# Refining a nanobody against a bacterial methionine sulfoxide reductase

The target was a bacterial peptide methionine sulfoxide reductase, or possibly one domain of it. Its site consisted of helical stretches from near both ends of the chain, together with neighbouring loops.

Target sequence: MASGPKPQYLLRLDELTDGYSVVLYGNKKWGATKTTFTGGRSTKFYAEALDGSDFISLNLYRTRNGPKLKPCEMPAEKVIDFLKNYICFDQP

Starting nanobody (VHH): QVQLQESGGGLVQAGGSLRLSCAVSGITISIYPLYWYRQAPGKQRELVAIINTQGLISYADSAKGRFTISRDNTKNTVYLQMDNLKPEDTAVYYCNASYLYDDYWGQGTQVTVSS

Residues are numbered sequentially along each chain, not by an antibody scheme. The target's helices presented Gln8, Leu11, Arg12 and Glu15 on one side, and Glu77, Ile80, Asp81, Lys84 and Asn85 on the other, with Ile87 and Asp90 in a loop beyond. All structures and changes in binding were computed, and none was checked by experiment. Each design was built on the best one so far, called the baseline, and compared with it.

## The surface facing target Gln8 and Lys84

With Y35L+S98Y in place, the target was predicted to be engaged far worse than by the starting baseline. The binder's Tyr35, in CDR1, had rested against target Gln8 and hydrogen-bonded to the backbone of Lys84, while Ser98 in CDR3 had bonded to both. Leucine lacks a hydroxyl and tyrosine needs much more room than serine, but no reliable complex emerged to show which mattered.

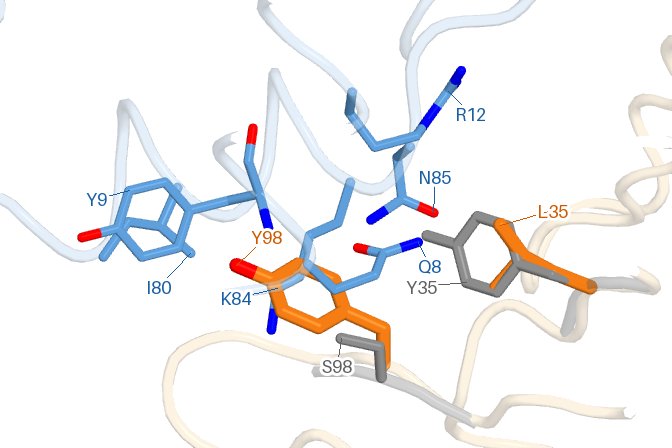
Y35L+S98Y laid onto the baseline pose near target Gln8, Arg12 and Lys84, with old side chains gray, new ones orange and target residues blue. Only one of the repeated predictions is pictured each time, with dashes for its possible hydrogen bonds; some don't hold up in repeat predictions, and the text doesn't count them.

In the presence of I50L+N96Y, predicted binding was greatly diminished. The binder's Ile50, in CDR2, had lain against target Ile87, and Asn96 in CDR3 had hydrogen-bonded to target Gln8. The variant could not be placed with confidence. Crowding by the new ring was plausible, although leucine's different branching could also have contributed.

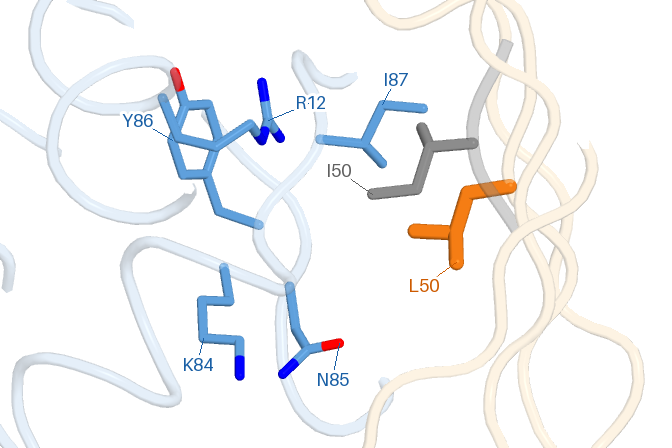
I50L beside target Arg12, Tyr86 and Ile87.

With S98R+Y101R installed, the nanobody was expected to be a far inferior binder, and its position on the target was uncertain. These CDR3 substitutions replaced the serine bonded to target Gln8 and Lys84 and the ring that covered target Glu77 and Ile80. Adding long, positive side chains near Lys84 may have brought both crowding and repulsion.

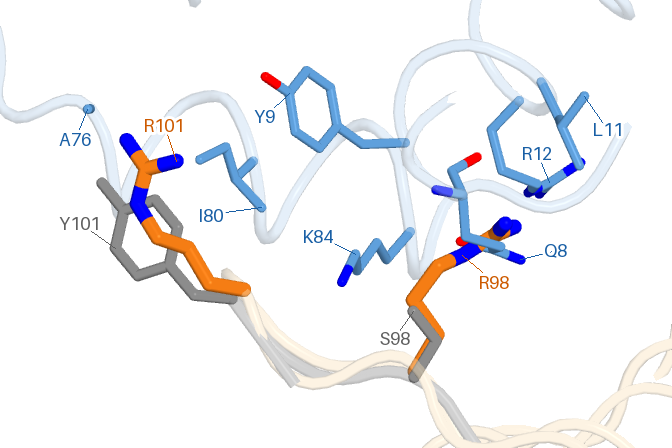
S98R+Y101R laid onto the baseline pose near target Gln8, Ile80 and Lys84.

The computed effect of N96T on binding was positive, and this design became the baseline. Threonine kept the hydrogen bond to target Gln8 with a shorter side chain. Elsewhere, the binder's Asp103 gained a salt bridge to target Lys84, and Tyr37 settled against target Glu15. Binder Tyr37 and Ser98 lost their bonds to Gln8, and Pro33 lost contact with target Asn85, so the benefit seemed to come from a favorable trade among neighbours.

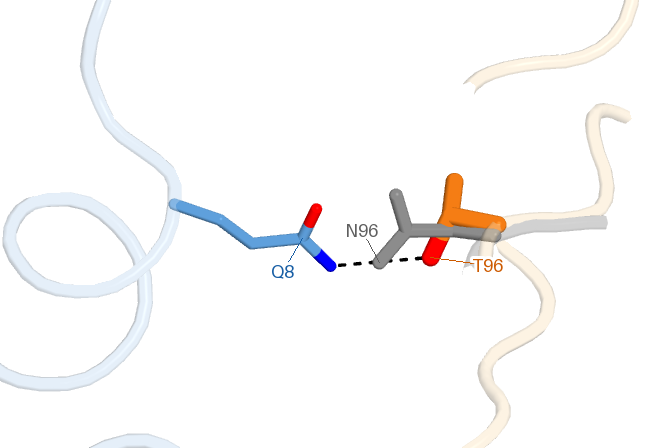
N96T next to target Gln8.

With P33A+S98G in place, the target was modelled as better engaged, and both substitutions joined N96T in the baseline. Ala33 in CDR1, like the proline before it, only grazed target Lys84 and Asn85. Gly98 gave up serine's contact with target Gln8 and its bond to Lys84. However, the backbone of binder Asp102 bonded to Lys84, Leu56 reached target Ile87, and Tyr37 regained its bond to Gln8, while Thr96 and Trp105 let go of that residue. Smaller residues may have let the loops settle, though neither substitution was tested alone.

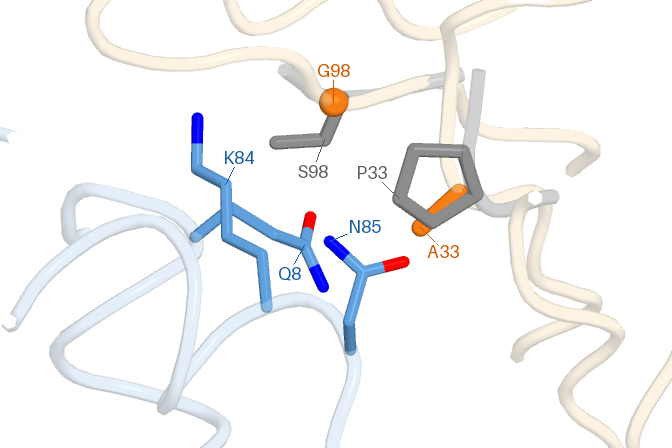
P33A+S98G near target Gln8, Lys84 and Asn85.

In the presence of T53Q+S58I+G98Y, binding appeared greatly diminished in the prediction, which gave no dependable pose. In CDR2, Thr53 had bonded to target Asn85 through its backbone, and Ser58 had only brushed target Ile87 and Cys88. Tyrosine at binder position 98 had now featured in two poor designs, suggesting limited room beside target Lys84 without proving it.

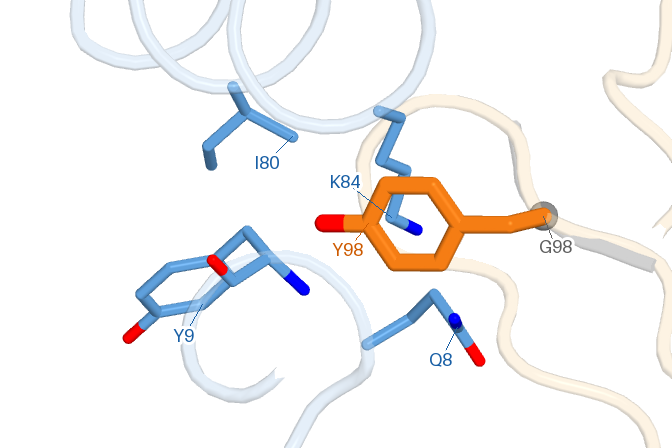
G98Y laid onto the baseline pose near target Gln8, Ile80 and Lys84.

## CDR1 and its neighbours

With Y35L+D103Y installed, the nanobody was predicted to be a much weaker binder. In the baseline, its Tyr35 touched target Gln8 and Arg12 and bonded to the Lys84 backbone. Asp103 in CDR3 bonded to the Gln8 backbone and paired with the charge of Lys84. No trustworthy complex was obtained, but tyrosine could not have preserved that salt bridge.

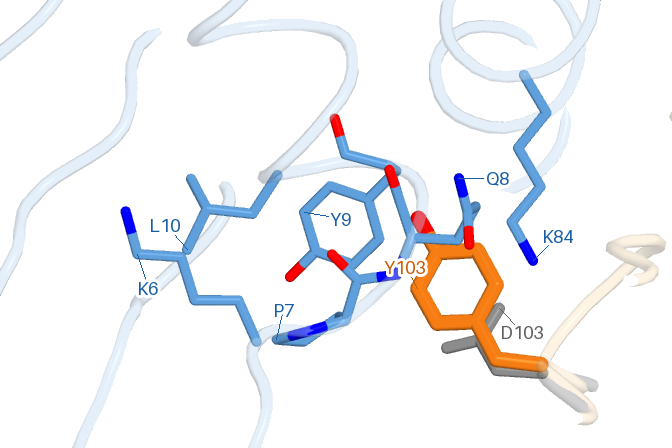
D103Y laid onto the baseline pose near target Pro7, Gln8 and Lys84.

The modelled effect of Y35W+Y101R was negative. The binder's Trp35 lay against target Gln8, Arg12 and Lys84 but lacked tyrosine's hydrogen bond. Arg101 retained contact with target Ile80 and lost Glu77, despite their opposite charges. Binder Gly98 gained a backbone bond to Gln8 as Tyr37 lost its own. A complementary charge nearby evidently did not guarantee a salt bridge.

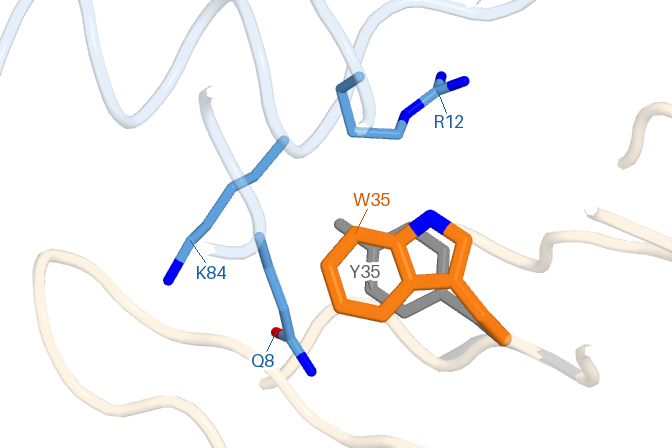
Y35W among target Gln8, Arg12 and Lys84.

With Y35I+S58D+Y99K in place, the target was predicted to be engaged far worse, and the nanobody shifted position. Its Ile35 now met target Phe89 instead of Gln8, Arg12 and Lys84. Asp58 lay against target Ile87, and the backbone of Lys99 in CDR3 bonded to target Lys29. The salt bridge from binder Lys64 to target Asp90 disappeared. These new contacts probably reflected a displaced binder more than an improved local fit.

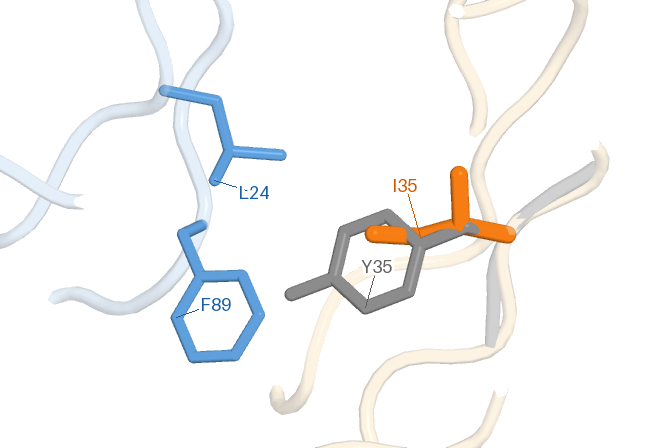
Y35I near target Leu24 and Phe89, with the old binder laid onto the new pose.

In the presence of Y35F+N52S+D103R, computed binding was sharply diminished, with no credible placement on the target. Phenylalanine removed the binder hydroxyl that had bonded to target Lys84. Serine shortened Asn52 in CDR2, which had bonded to the backbone of target Asn85 and touched Ile87. Arginine reversed the charge facing Lys84, an appealing explanation that this combination could not isolate.

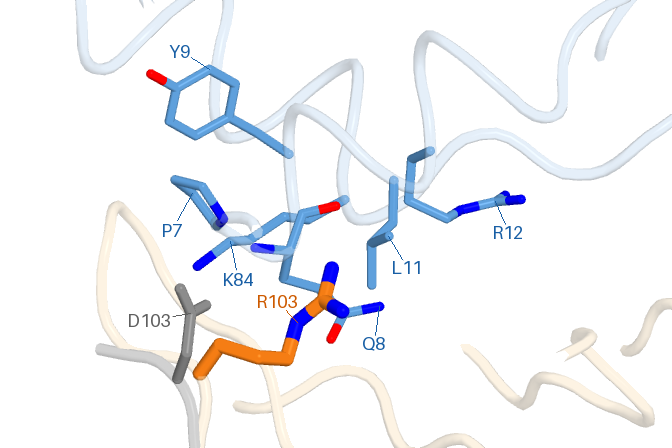
D103R laid onto the baseline pose near target Gln8, Arg12 and Lys84.

## CDR2 and the patch around target Ile87

With N52E installed, the nanobody was expected to be a roughly equivalent binder, so the baseline stayed unchanged. Glu52 still lay against target Asn85 and Ile87 but lost the bond to the Asn85 backbone, as expected of a side chain that normally cannot donate one. Binder Gln54 gained a hydrogen bond to target Asn27, which may have compensated.

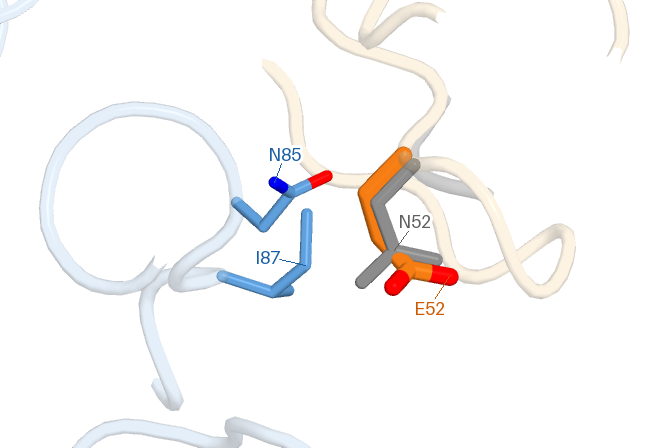
N52E against target Asn85 and Ile87.

The predicted effect of I50S was strongly negative. The binder's isoleucine had made a hydrophobic contact with target Ile87, whereas serine only skimmed Ile87 and Arg12. A hydrogen bond to target Gln8 also passed from binder Tyr37 to Thr96. Because this substitution stood alone, it gave good evidence that position 50 needed more than a small polar side chain, probably to cover Ile87.

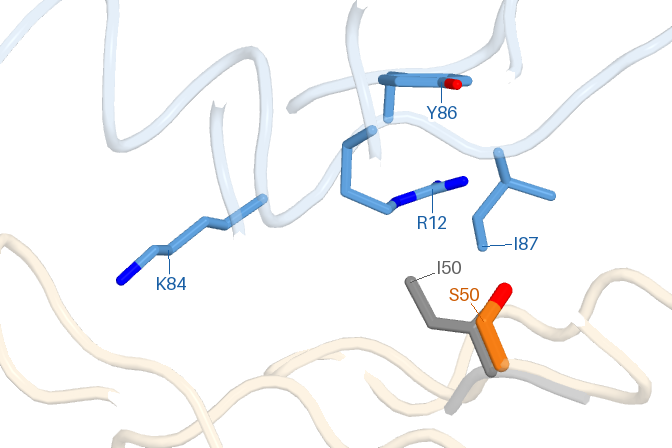
I50S near target Arg12, Tyr86 and Ile87.

With N52Q+Q54N+D103N in place, the target was computed to be engaged far worse, and the complex was poorly defined. The CDR2 substitutions lengthened the binder's contact with target Asn85 and shortened a residue that scarcely reached target Gly26 and Asn27. Asn103 kept aspartate's shape but removed the charge paired with target Lys84. Even conservative substitutions could therefore be costly together.

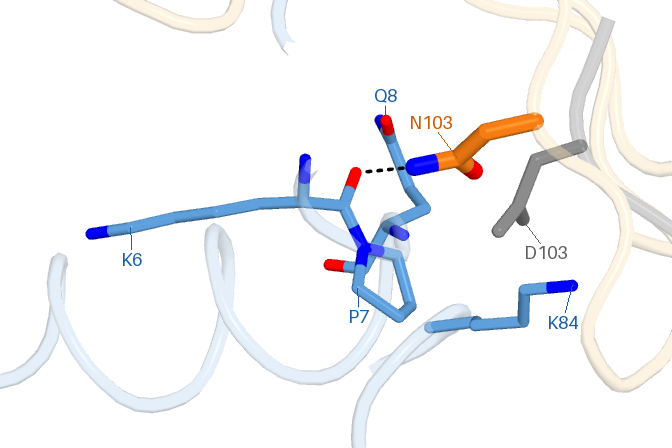
D103N near target Pro7, Gln8 and Lys84.

## The three loops along the helices

In the presence of Y35N, predicted binding appeared essentially unaffected, and the substitution was not kept. Asn35 only just reached target Gln8, losing the ring's contacts and the bond to target Lys84. In exchange, binder Ala33 met Lys84, and the backbones of Ala97 and Tyr104 bonded to Gln8, while Tyr37 released it. Tyr35 was thus dispensable, perhaps because CDR3 could take over its grip.

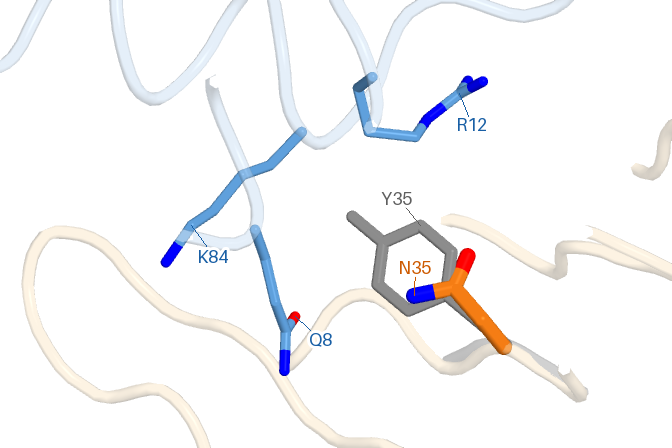
Y35N near target Gln8, Arg12 and Lys84.

With Y35H+L100I installed, the nanobody was modelled as an inferior binder. Its His35 made only marginal contact with target Gln8, Arg12 and Lys84. Ile100 in CDR3 preserved leucine's contact with target Glu77 and backbone bond to Lys84, and also reached Asp81. Binder Ala97 and Gln54 gained bonds to target Gln8 and Asn27, respectively, while Tyr37 lost Gln8 and Leu56 lost Ile87. This mixed exchange did not clearly explain the decline.

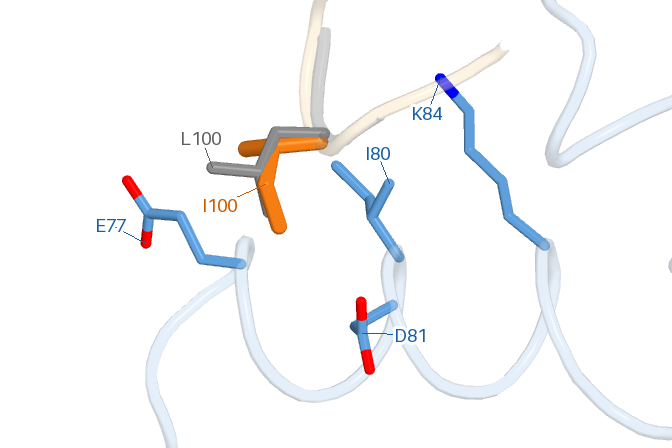
L100I beside target Glu77, Ile80, Asp81 and Lys84.

The computed effect of L100V was about neutral, leaving the baseline as it was. Valine maintained the contact with target Glu77 and the bond to Lys84, which came from the binder's backbone and so presumably did not require leucine. A close approach between like charges, binder Asp61 and target Asp90, disappeared without evident benefit.

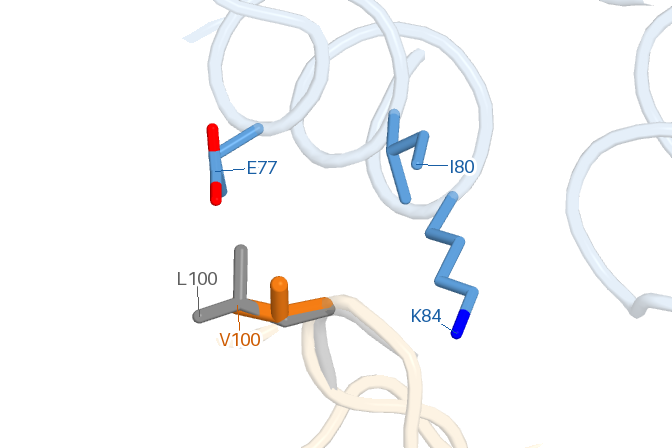
L100V beside target Glu77, Ile80 and Lys84.

With I57L+G98D+L100I in place, the target was predicted to be engaged far worse, and no convincing pose was found. The binder's Ile57 in CDR2 had been at the fringe of target Ile87, and Leu100 had touched target Glu77. Aspartate at position 98 offered a charge complementary to target Lys84, but may have lacked room where glycine had fitted. The other substitutions could have shared the cost.

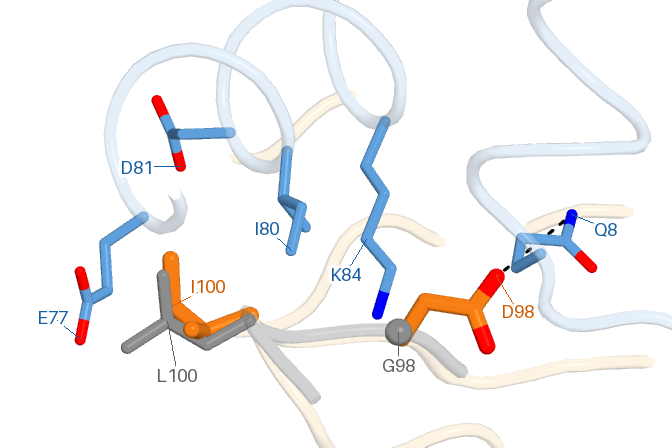
G98D+L100I near target Gln8, Glu77, Asp81 and Lys84.

In the presence of Y35T+T53K+G55S, predicted binding was enhanced, and all three were carried forward. The binder's Lys53 kept the backbone bond to target Asn85, lay against that residue and added a salt bridge to target Asp81. Neither Thr35 nor Ser55 in CDR2 made a lasting contact. As with Y35N, binder Ala33 met target Lys84, and the Ala97 and Tyr104 backbones bonded to Gln8 while Tyr37 let go. Since that rearrangement had been neutral before, the salt bridge was a plausible source of the gain, though it was never isolated.

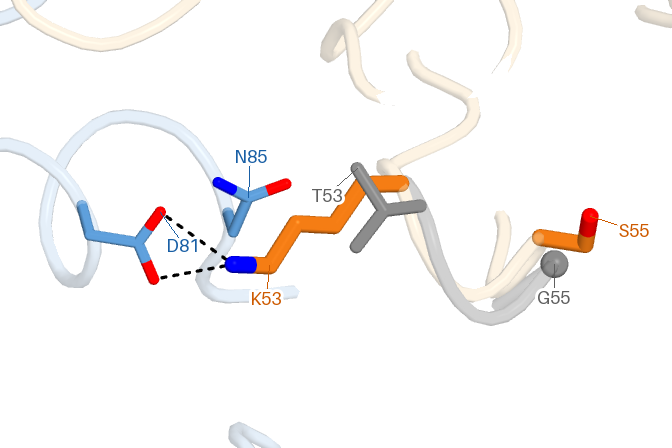
T53K+G55S near target Asp81 and Asn85.

## What the predictions favored

The best design carried P33A+Y35T+T53K+G55S+N96T+S98G. It had a confidently modelled interface and was predicted to bind far better than the starting nanobody.

Final sequence: QVQLQESGGGLVQAGGSLRLSCAVSGITISIYALTWYRQAPGKQRELVAIINKQSLISYADSAKGRFTISRDNTKNTVYLQMDNLKPEDTAVYYCTAGYLYDDYWGQGTQVTVSS

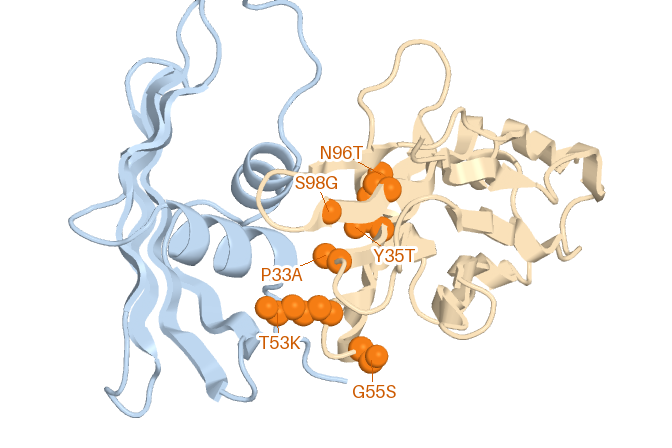
The final complex, with the target pale blue, the binder pale orange and side chains that differ from the start shown as orange spheres.

The predictions favored a CDR3 that held target Gln8 and Lys84 largely through its backbone, using binder positions 97, 98 and 104 for the former and 100 and 102 for the latter. Small residues suited this region: threonine at 96, glycine at 98 and, in CDR1, alanine at 33. Position 35 accepted tyrosine or a small polar residue. The binder's Asp103 supplied a negative charge for Lys84, and every design that replaced it fared far worse, although always with other substitutions.

Around that centre, the models favored hydrophobic Ile50 against target Ile87, a lysine at binder position 53 facing target Asp81, and asparagine or glutamate at 52 beside target Asn85. Leucine or valine served at binder position 100, and Tyr101 covered target Glu77 and Ile80. The framework contributed too, with Tyr37, Leu47 and Trp105 meeting target Leu11 and Glu15, and Lys64 pairing with target Asp90.

The clearest thing to avoid was a small polar residue at binder position 50. On evidence from combined substitutions only, the predictions also disfavored a bulky ring at 96, large or charged residues at 98, arginine at 101, and aliphatic hydrophobic residues or other rings at 35.